The target was a ferredoxin from Rhodobacterales.

Target sequence: MHATWHLPNGKTVTAEVKSGLTLMEAAVAHNIPGVIGECGGSLSCATCHVVVDPTWSTRAGQPSAFENDMLDVTDADRQPTSRLSCQLRMAEALDGIILHVPG

Starting antibody Fv, with heavy (H:) and light (L:) chains each numbered sequentially: VH: QVKLVESGGGVVQPGRSLRLSCEASGFTFSKDIMHWVRQAPGKGLEWVAVISRSGEEQYYADSVKGRFTISRDNSKNTVFMQMDSLRAEDTAVYYCHRTEPGKGYYETYWGQGTLVTVSS VL: DIQMTQSPSTLSASVGDRVTITCRASQFIYHNLAWYQQKPGKAPKLLIYKASSLESGVPSRFSGSGSETHFTLTISSLQPDDVATYYCQEENIVSPTFGQGTKVEIK

The two are predicted to dock like this:
């Protein structure tokens, strides 16, 4: 399955993502700048912040209440389709998902 | 001055209920995640429950799941714990504490606790 | 759930000694580890967060180190005020787990 990251510098990265991996794990594995995952997905940081492309927001779903609480303290300003990418797991429904790395 | 004050503890028989309250002051209560942690006499700390800022999401330790309910009223700066079907092993001092999202530590401020004793 | 195992359970040392307490996680927890001090009849007090960051107002003789599954709290020169029980905790916002505690005493 594949995901695409749009970087703040205008570059785009498309990479293969194995089913069941989080999109944070995939971004770290592919050296996507601006996705850090400092806490490993424990919701004790907000360093895996991405903006889901509006065409994918319905399939990506809404953040849980605890994820939503953490999204208010991201370094980059929260957007309507902001997510913590450690909370998004690759599955068939997300194959081809488009993400924007905030910058 | 951050301040958390627990209340509602007491001595009750097994099978009965109690409601704990924790009143908060000195911070913006609605921006904090709240927890209950307990400590049986002479024992270690045990996490019990957590509630999101909005009160929409909660998690419980397995030992209390189905018997305890955490809730909050942000207009009163208060978190609650309804404790039903109490057992002797629920005997403990109950602490509330707050965490701030995104700070890298979540258990900065603790109340002094309220004692719950469950005995015949 | 992650198991947090502390050692030793009890530690006796002299004033001025270097004291080391360990905490092992059953799973990889990155740097998501806090240390607390608790004196009898008192609420716990945060000492260390993110494995090695010293909380404001905590004396510099306290330090934390480690990552992944093995963590250490060190008191460089034990003082009488440091007699307490110490707990490690996984920093997980939805299910934080405590170690069983280490009681520190003075000989």
């Amino acid at each position: 399955m594949h995901a695409t990251w749009h970087l703040p510098n205008g570059k785009t990265v498309t990479a293969e993502v194995k089913s069941g991996l989080t999109l944070m794990e995939a971004a770290v594995a592919h050296n996507i700048p601006g996705v850090i995952g400092e806490c490993g997905g424990s919701l004790s940081c907000a360093t895996c912040h991405v903006v889901v492309d509006p065409t994918w927001s319905t399939r990506a779903g809404q953040p849980s209440a605890f994820e939503n609480d953490m999204l208010d303290v991201t370094d980059a300003d929260r957007q309507p389709t902001s997510r913590l990418s450690c909370q998004l797991r690759m599955a068939e429904a997300l194959d081809g998902i488009i993400l924007h790395v905030p910058g | 001055q951050v301040k958390l004050v627990e209340s509602g503890g007491g001595v009750v028989q097994p099978g009965r209920s109690l409601r704990l309250s924790c009143e908060a002051s000195g911070f913006t209560f609605s921006k904090d995640i709240m927890h209950w942690v307990r400590q049986a006499p002479g024992k270690g700390l045990e996490w019990v429950a957590v509630i999101s800022r909005s009160g929409e999401e909660q998690y419980y330790a397995d030992s209390v799941k189905g018997r305890f309910t955490i809730s909050r009223d942000n207009s009163k700066n208060t978190v609650f714990m309804q404790m039903d079907s109490l057992r002797a092993e629920d005997t403990a001092v109950y602490y509330c504490h707050r965490t701030e999202p995104g700070k890298g530590y979540y258990e900065t401020y603790w109340g002094q606790g309220t004692l719950v004793t469950v005995s015949s | 759930d992650i198991q947090m195992t502390q050692s030793p359970s009890t530690l006796s040392a002299s004033v001025g000694d270097r004291v080391t307490i360990t905490c092992r996680a059953s799973q990889f927890i990155y740097h998501n580890l806090a240390w607390y001090q608790q004196k009898p009849g008192k609420a716990p007090k945060l000492l260390i967060y993110k494995a090695s960051s010293l909380e404001s107002g905590v004396p510099s003789r306290f330090s934390g180190s480690g990552s992944e599954t093995h963590f250490t709290l060190t008191i460089s020169s034990l003082q009488p005020d440091d007699v307490a029980t110490y707990y490690c905790q996984e920093e997980n916002i939805v299910s934080p787990t405590f170690g069983q505690g280490t009681k520190v005493e003075i000989k």

All structures and binding effects were computed, not measured.

Trial 1 mutated H:Ser52 to Met, H:Arg53 to Pro, L:Asn32 to Lys and L:Asn92 to Asp. On the target, whose residues carry no prefix, H:Ser52 had rested against Ala65 and Phe66, and H:Arg53 had formed salt bridges with Asp69 and Asp72. L:Asn32 had hydrogen-bonded to Cys39, Ser42 and Ser44, while L:Asn92 had grazed Ser42. Predicted affinity fell steeply, and the starting design remained the current lead. No reliable pose emerged, though proline's lack of both a charge and a backbone NH made it a plausible culprit.

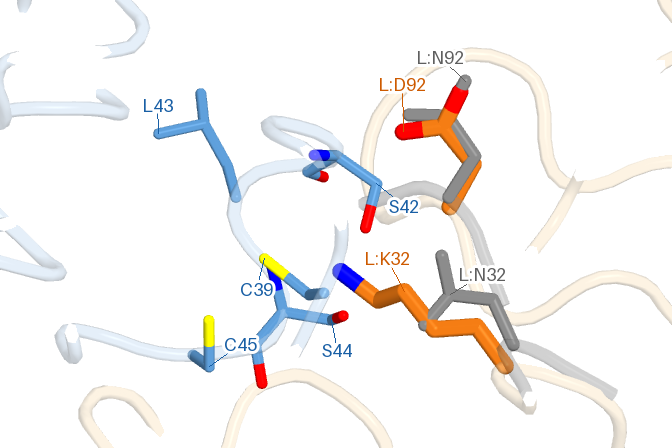
L:Asn32 to Lys and L:Asn92 to Asp, overlaid on the earlier pose near Cys39, Ser42 and Ser44, with old side chains gray, new ones orange and target residues blue. The close-ups each come from a single predicted structure, whose polar contacts are dashed; only those that persist from model to model count as bonds in the text.

Trial 2 mutated H:Gly102, which had brushed Val73, to Lys, and H:Tyr106, which had touched Ser44 and hydrogen-bonded to the Leu43 backbone, to Phe. The prediction was an improvement, and both were carried forward. H:Phe106 gave up the hydrogen bond but reached Met70, which may have suited a purely nonpolar ring. H:Lys102 still only brushed Val73, although neighboring H:Lys103 now packed there.

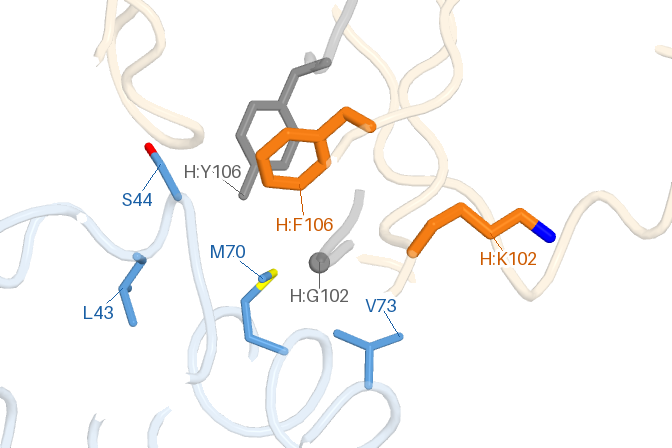
H:Tyr106 to Phe and H:Gly102 to Lys near Leu43, Ser44, Met70 and Val73, with the old binder overlaid on the new pose.

Trial 3 mutated H:Glu57 to Asp, H:Phe106 to Glu, L:His31 to Lys and L:Val94 to Leu. H:Glu57 had hydrogen-bonded to the backbone of Ala65 and Phe66, H:Phe106 had lain against Ser44 and Met70, L:Val94 had touched Phe66, and L:His31 had lacked a stable partner. What followed for modelled binding was severe impairment. The shorter H:Asp57 lost the Phe66 hydrogen bond, and H:Glu106 lost its contacts, probably because a carboxylate suited neither methionine nor the acidic surroundings.

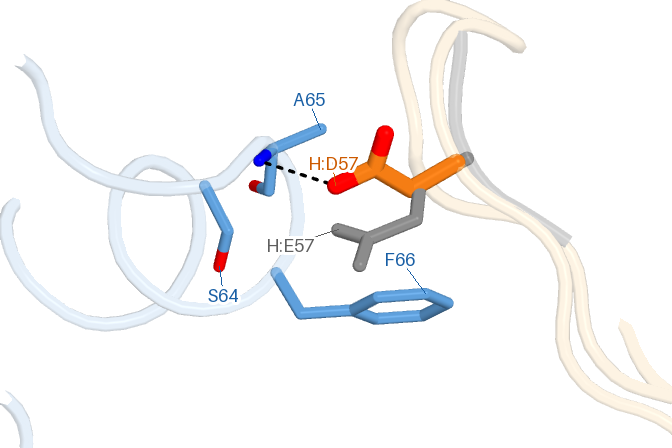
H:Glu57 to Asp beside Ser64, Ala65 and Phe66.

Trial 4 mutated H:Pro101, which had packed against Met70 and Val73, to Leu, and L:Val94, beside Phe66, to Leu. Predicted affinity went up, making this the current lead. H:Leu101 extended its contacts to Asp69, while L:Leu94 stayed on Phe66. Elsewhere, H:Lys103 and L:Ile93 gained hydrogen bonds to Thr74 and Ser44, respectively. Fuller nonpolar coverage of the target's helix was a likely benefit, though neither mutation was tested alone.

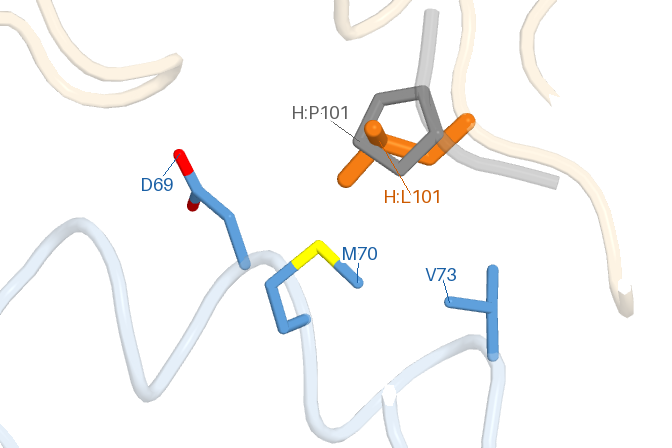
H:Pro101 to Leu beside Asp69, Met70 and Val73.

Trial 5 mutated L:Tyr30, which had covered Glu38, Cys39 and Gly40, to Lys, and L:Ile93, whose backbone had bonded to Ser44, to Thr. The model indicated a regression from the current lead. L:Lys30 touched Glu38 and hydrogen-bonded to the Gly37 backbone but left Cys39 and Gly40, while L:Thr93 traded the Ser44 bond for packing on Ser42. A flat ring probably covered this glycine-rich loop better than a flexible chain could.

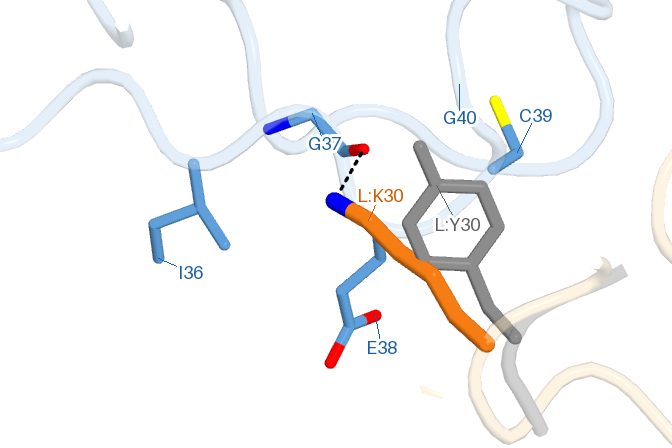
L:Tyr30 to Lys along the loop from Ile36 to Gly40.

Trial 6 mutated H:Tyr59, which had packed against Phe66, to Trp, and L:Asn92, which had skimmed Ser42 and Ser44, to Tyr. The computed effect on binding was impairment. H:Trp59 kept Phe66 and L:Tyr92 bonded to the Cys39 backbone, but H:Leu101 lost Val73 and L:Ile93 lost its Ser44 bond. The added bulk may have shifted the binder off those contacts.

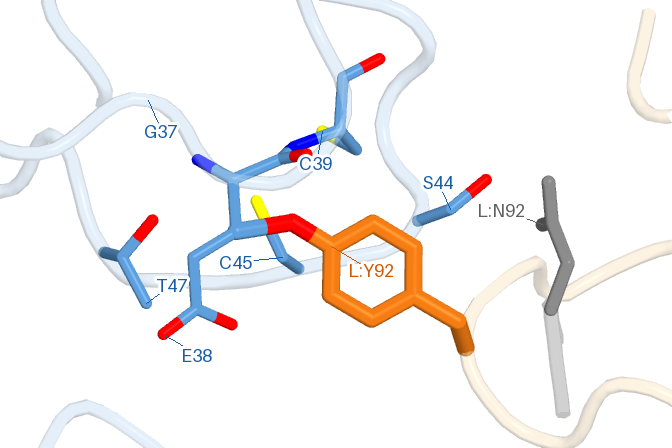
L:Asn92 to Tyr near Glu38, Cys39 and Ser44, with the old binder overlaid on the new pose.

Trial 7 mutated H:Leu101 to Tyr, H:Lys103 to Trp, L:Asn32 to Phe and L:Leu94 to Tyr. H:Leu101 had covered Asp69, Met70 and Val73, and H:Lys103 had bonded to the backbone of Thr74 and Asp75. L:Asn32 had touched Cys39, and L:Leu94 had touched Phe66. Predicted affinity dropped sharply. The model could not place the variant with confidence, perhaps because so many new rings crowded the interface.

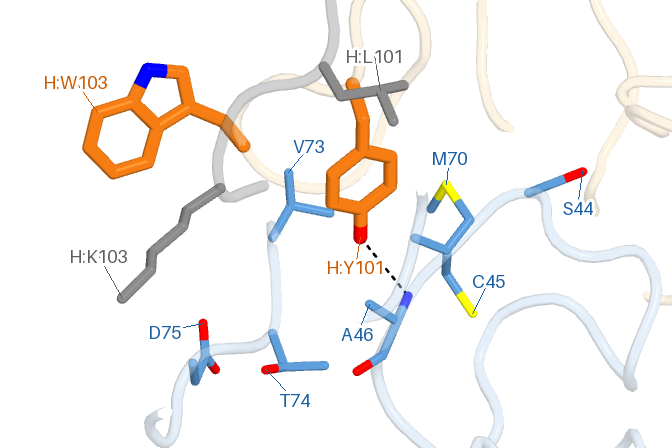
H:Leu101 to Tyr and H:Lys103 to Trp near Met70, Val73, Thr74 and Asp75.

Trial 8 mutated H:Ile33, which had rested on Phe66, to Leu, and H:Arg53, the partner of Asp69 and Asp72, to Leu. The predicted result was a step back from the current lead. H:Leu33 retained Phe66, and H:Leu53 retained packing and a backbone hydrogen bond with Asp69. The salt bridges vanished, however, and leaving those aspartates without a positive partner was the likely cost.

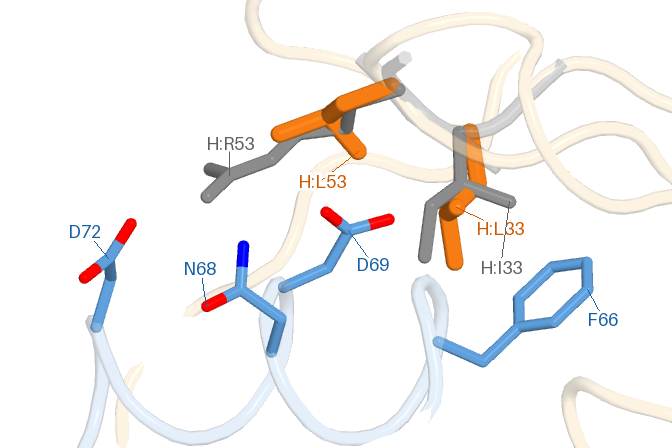
H:Arg53 to Leu and H:Ile33 to Leu near Phe66, Asp69 and Asp72.

Trial 9 mutated H:Glu57, bonded to the backbone of Ala65 and Phe66, to Ser, and L:Asn92, lightly touching Ser42 and Ser44, to Ser. Modelled binding was impaired. L:Ser92 bonded to the Ser42 backbone, but L:Ile93 lost its Ser44 bond and H:Ser57 kept only packing against Phe66. Glutamate's length and charge apparently suited the backbone NH groups exposed at the start of the helix.

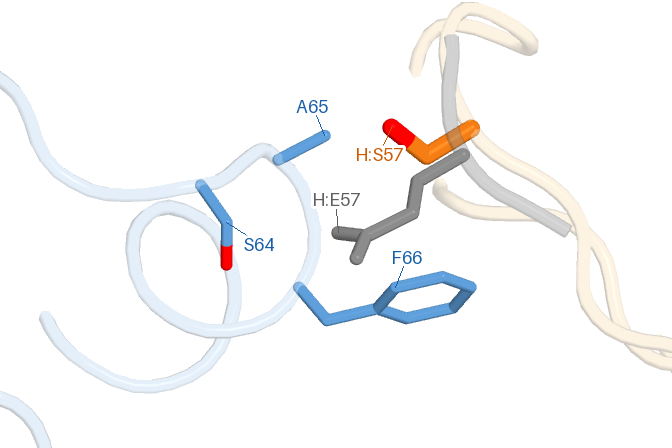
H:Glu57 to Ser beside Ser64, Ala65 and Phe66.

Trial 10 mutated H:Ser52 to Gly, H:Ser54 to Ala, H:Lys103 to Gly and L:Lys50 to Gln. H:Ser52 had packed against Ala65 and Phe66, and H:Ser54 had grazed Ala65. H:Lys103 had run along Val73 to Asp75, while L:Lys50 had formed a salt bridge with Glu38. Predicted affinity went far down. Without a trustworthy pose the cause was uncertain, but removing lysines that faced acidic residues probably contributed.

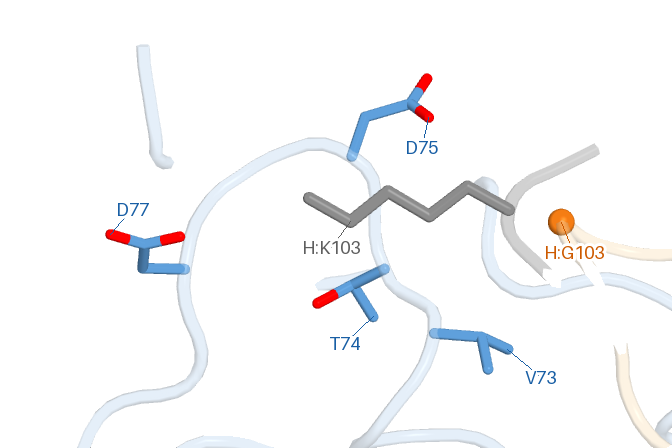
H:Lys103 to Gly near Val73, Thr74, Asp75 and Asp77.

Trial 11 mutated H:Arg53 to Leu, L:Leu33 to Val, L:Asn92 to Tyr and L:Ile93 to Thr. H:Arg53 had paired with Asp69 and Asp72, L:Asn92 had brushed Ser42 and Ser44, and L:Ile93 had bonded to Ser44; L:Leu33 had made no lasting contact. The computed outcome was a large regression. L:Tyr92 spread over Cys39, Gly40 and Ser42 and formed new hydrogen bonds, but these seemingly could not offset losing the H:Arg53 salt bridges and the Ser44 bond of L:Ile93.

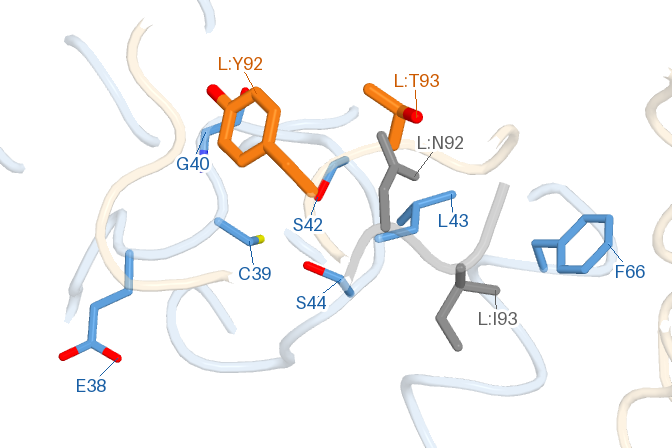
L:Asn92 to Tyr and L:Ile93 to Thr near Cys39, Gly40, Ser42 and Ser44.

Trial 12 mutated H:Glu56 to Val, H:Leu101 to Ile, H:Lys103 to Asn and H:Phe106 to Leu. H:Glu56 had only grazed Ala65, whereas the others had together covered Ser44, Asp69, Met70 and Val73 to Asp75. What followed in the model was much weaker binding. H:Ile101 lost Asp69, H:Asn103 disengaged, and H:Leu106 lost Met70. Shorter or differently branched side chains apparently could not reach the same surface.

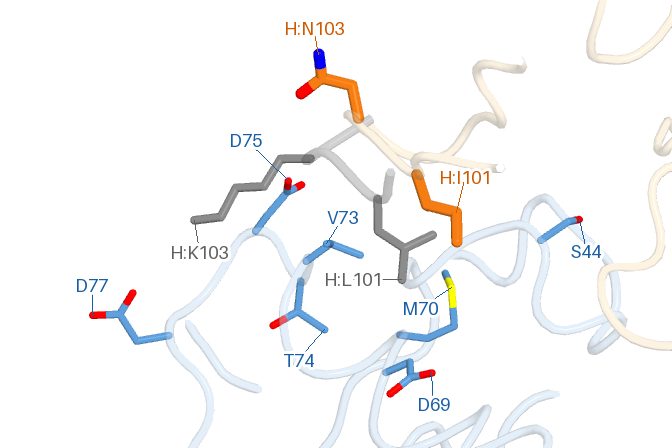
H:Leu101 to Ile and H:Lys103 to Asn near Asp69, Met70, Val73 and Asp75.

Trial 13 mutated H:Arg53, paired with Asp69 and Asp72, to Pro, and L:Tyr30, lying across Glu38 to Gly40, to Val. Predicted affinity plunged. No dependable pose was found, plausibly because anchors on both chains had been removed together.

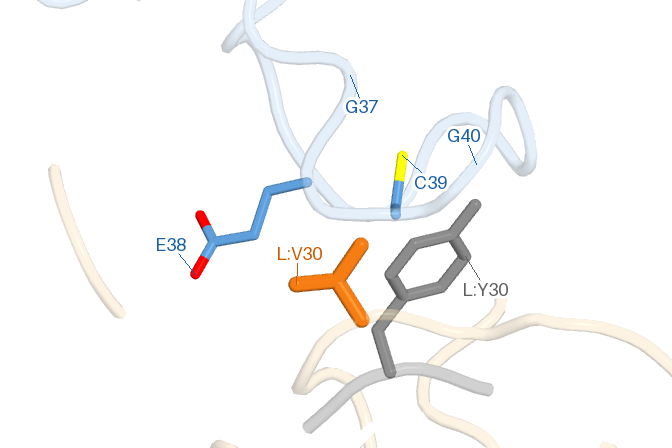
L:Tyr30 to Val beside Gly37, Glu38, Cys39 and Gly40.

Trial 14 mutated H:Leu101, on Asp69, Met70 and Val73, to Gln, and L:Tyr30, on Glu38 to Gly40, to Thr. The prediction fell well below the current lead. H:Gln101 kept only Met70, and L:Thr30 only Glu38. A polar amide probably suited the nonpolar patch poorly, and threonine seemed too small to span the loop.

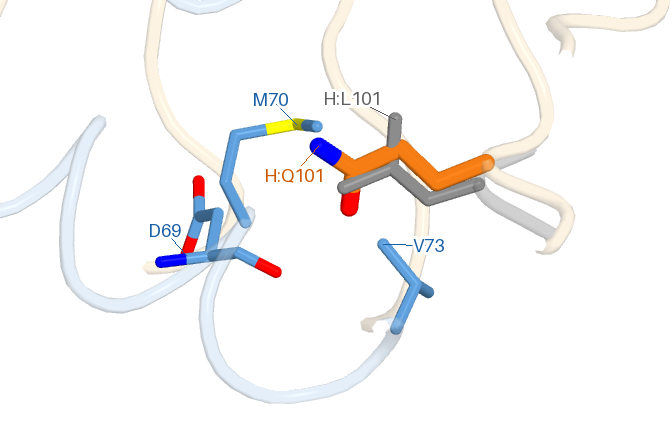
H:Leu101 to Gln beside Asp69, Met70 and Val73.

Trial 15 mutated H:Tyr59 to Trp, H:Thr99 to Val, H:Gly104 to Arg and L:Ile93 to Thr. H:Tyr59 had touched Phe66 and L:Ile93 had bonded to Ser44, while the other two had lacked stable contacts. Computed binding was enhanced, and all four were carried forward. H:Arg104 packed against Thr47 and formed salt bridges with Glu38 and Asp75, H:Trp59 added Leu43, and L:Asn92 gained a bond to the Cys39 backbone. H:Val99 remained out of contact, and L:Thr93 only skimmed the target. The arginine was the likeliest contributor, since H:Trp59 and L:Thr93 had also appeared in variants predicted to be weaker, but it was never isolated.

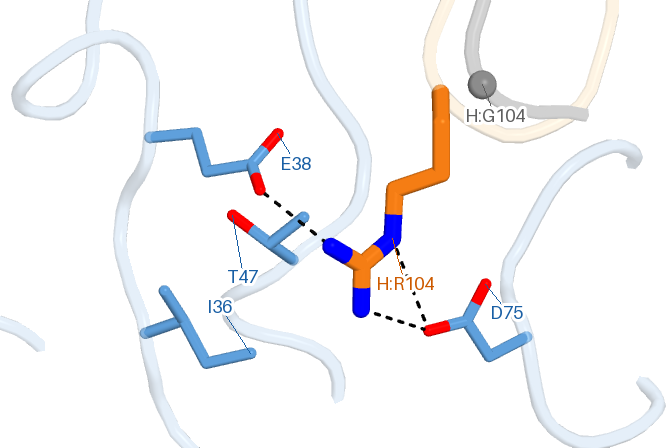
H:Gly104 to Arg among Ile36, Glu38, Thr47 and Asp75.

Trial 16 mutated H:Trp59 to Tyr, H:Arg104 to His, L:Asn92 to Tyr and L:Thr93 to Leu. H:Trp59 had covered Leu43 and Phe66, and H:Arg104 had bridged Glu38 and Asp75. L:Asn92 had bonded to Cys39, Ser42 and Ser44, and L:Thr93 had brushed those serines. Predicted affinity declined markedly. H:Tyr59 lost Leu43, L:Tyr92 held only Ser42, and L:Leu93 made no stable contact. H:His104 merely grazed Asp75, probably being too short and too weakly charged to replace arginine.

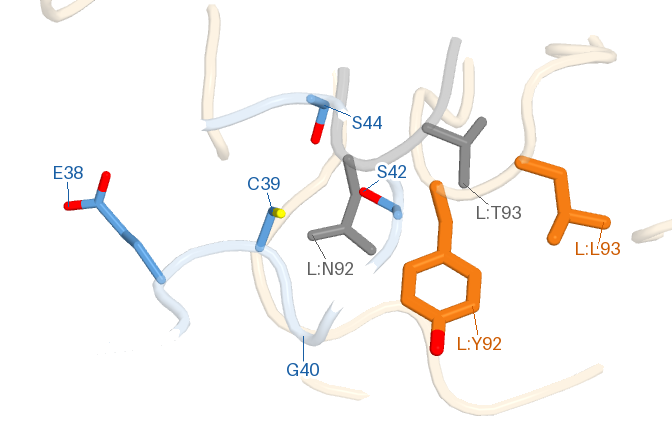
L:Asn92 to Tyr and L:Thr93 to Leu near Cys39, Ser42 and Ser44.

The best design came from trial 15 and retained the mutations of trials 2 and 4. It had a confidently modelled interface and was predicted to bind far better than the start.

Final sequence: VH: QVKLVESGGGVVQPGRSLRLSCEASGFTFSKDIMHWVRQAPGKGLEWVAVISRSGEEQWYADSVKGRFTISRDNSKNTVFMQMDSLRAEDTAVYYCHRVELKKRYFETYWGQGTLVTVSS VL: DIQMTQSPSTLSASVGDRVTITCRASQFIYHNLAWYQQKPGKAPKLLIYKASSLESGVPSRFSGSGSETHFTLTISSLQPDDVATYYCQEENTLSPTFGQGTKVEIK

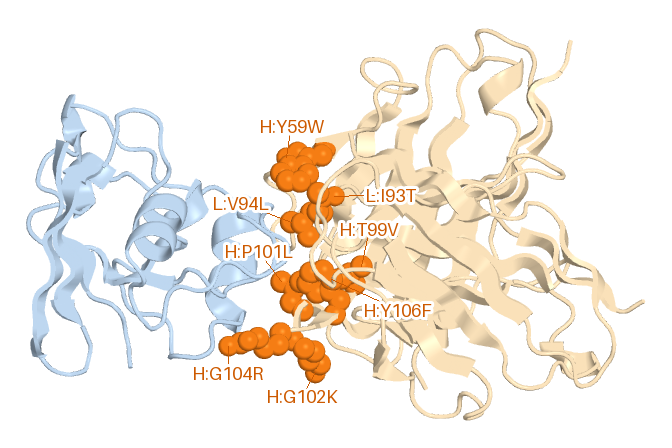
The final complex, with the target pale blue, the binder pale orange and side chains that differ from the start shown as orange spheres.

Overall, the predictions favored long, positive side chains facing the target's acidic patches: H:Arg53 at Asp69 and Asp72, H:Arg104 between Glu38 and Asp75, and H:Lys103 along Val73 to Asp75. They favored nonpolar packing, with H:Leu101 and H:Phe106 at the Met70 and Val73 patch, and H:Ile33, H:Val50, H:Trp59 and L:Leu94 around Phe66. Exposed backbone was best met by H:Glu57 at Ala65 and Phe66, and by the ring of L:Tyr30 and the small amides of L:Asn32 and L:Asn92 along the Glu38 to Ser44 loop. Because mutations always came in groups, each preference remained an inference. The changes to avoid, by these predictions, were removing the positive charges, shortening H:Glu57 or L:Tyr30, putting polar side chains against Met70 and Val73, placing tyrosine at L:92, and introducing proline at H:53.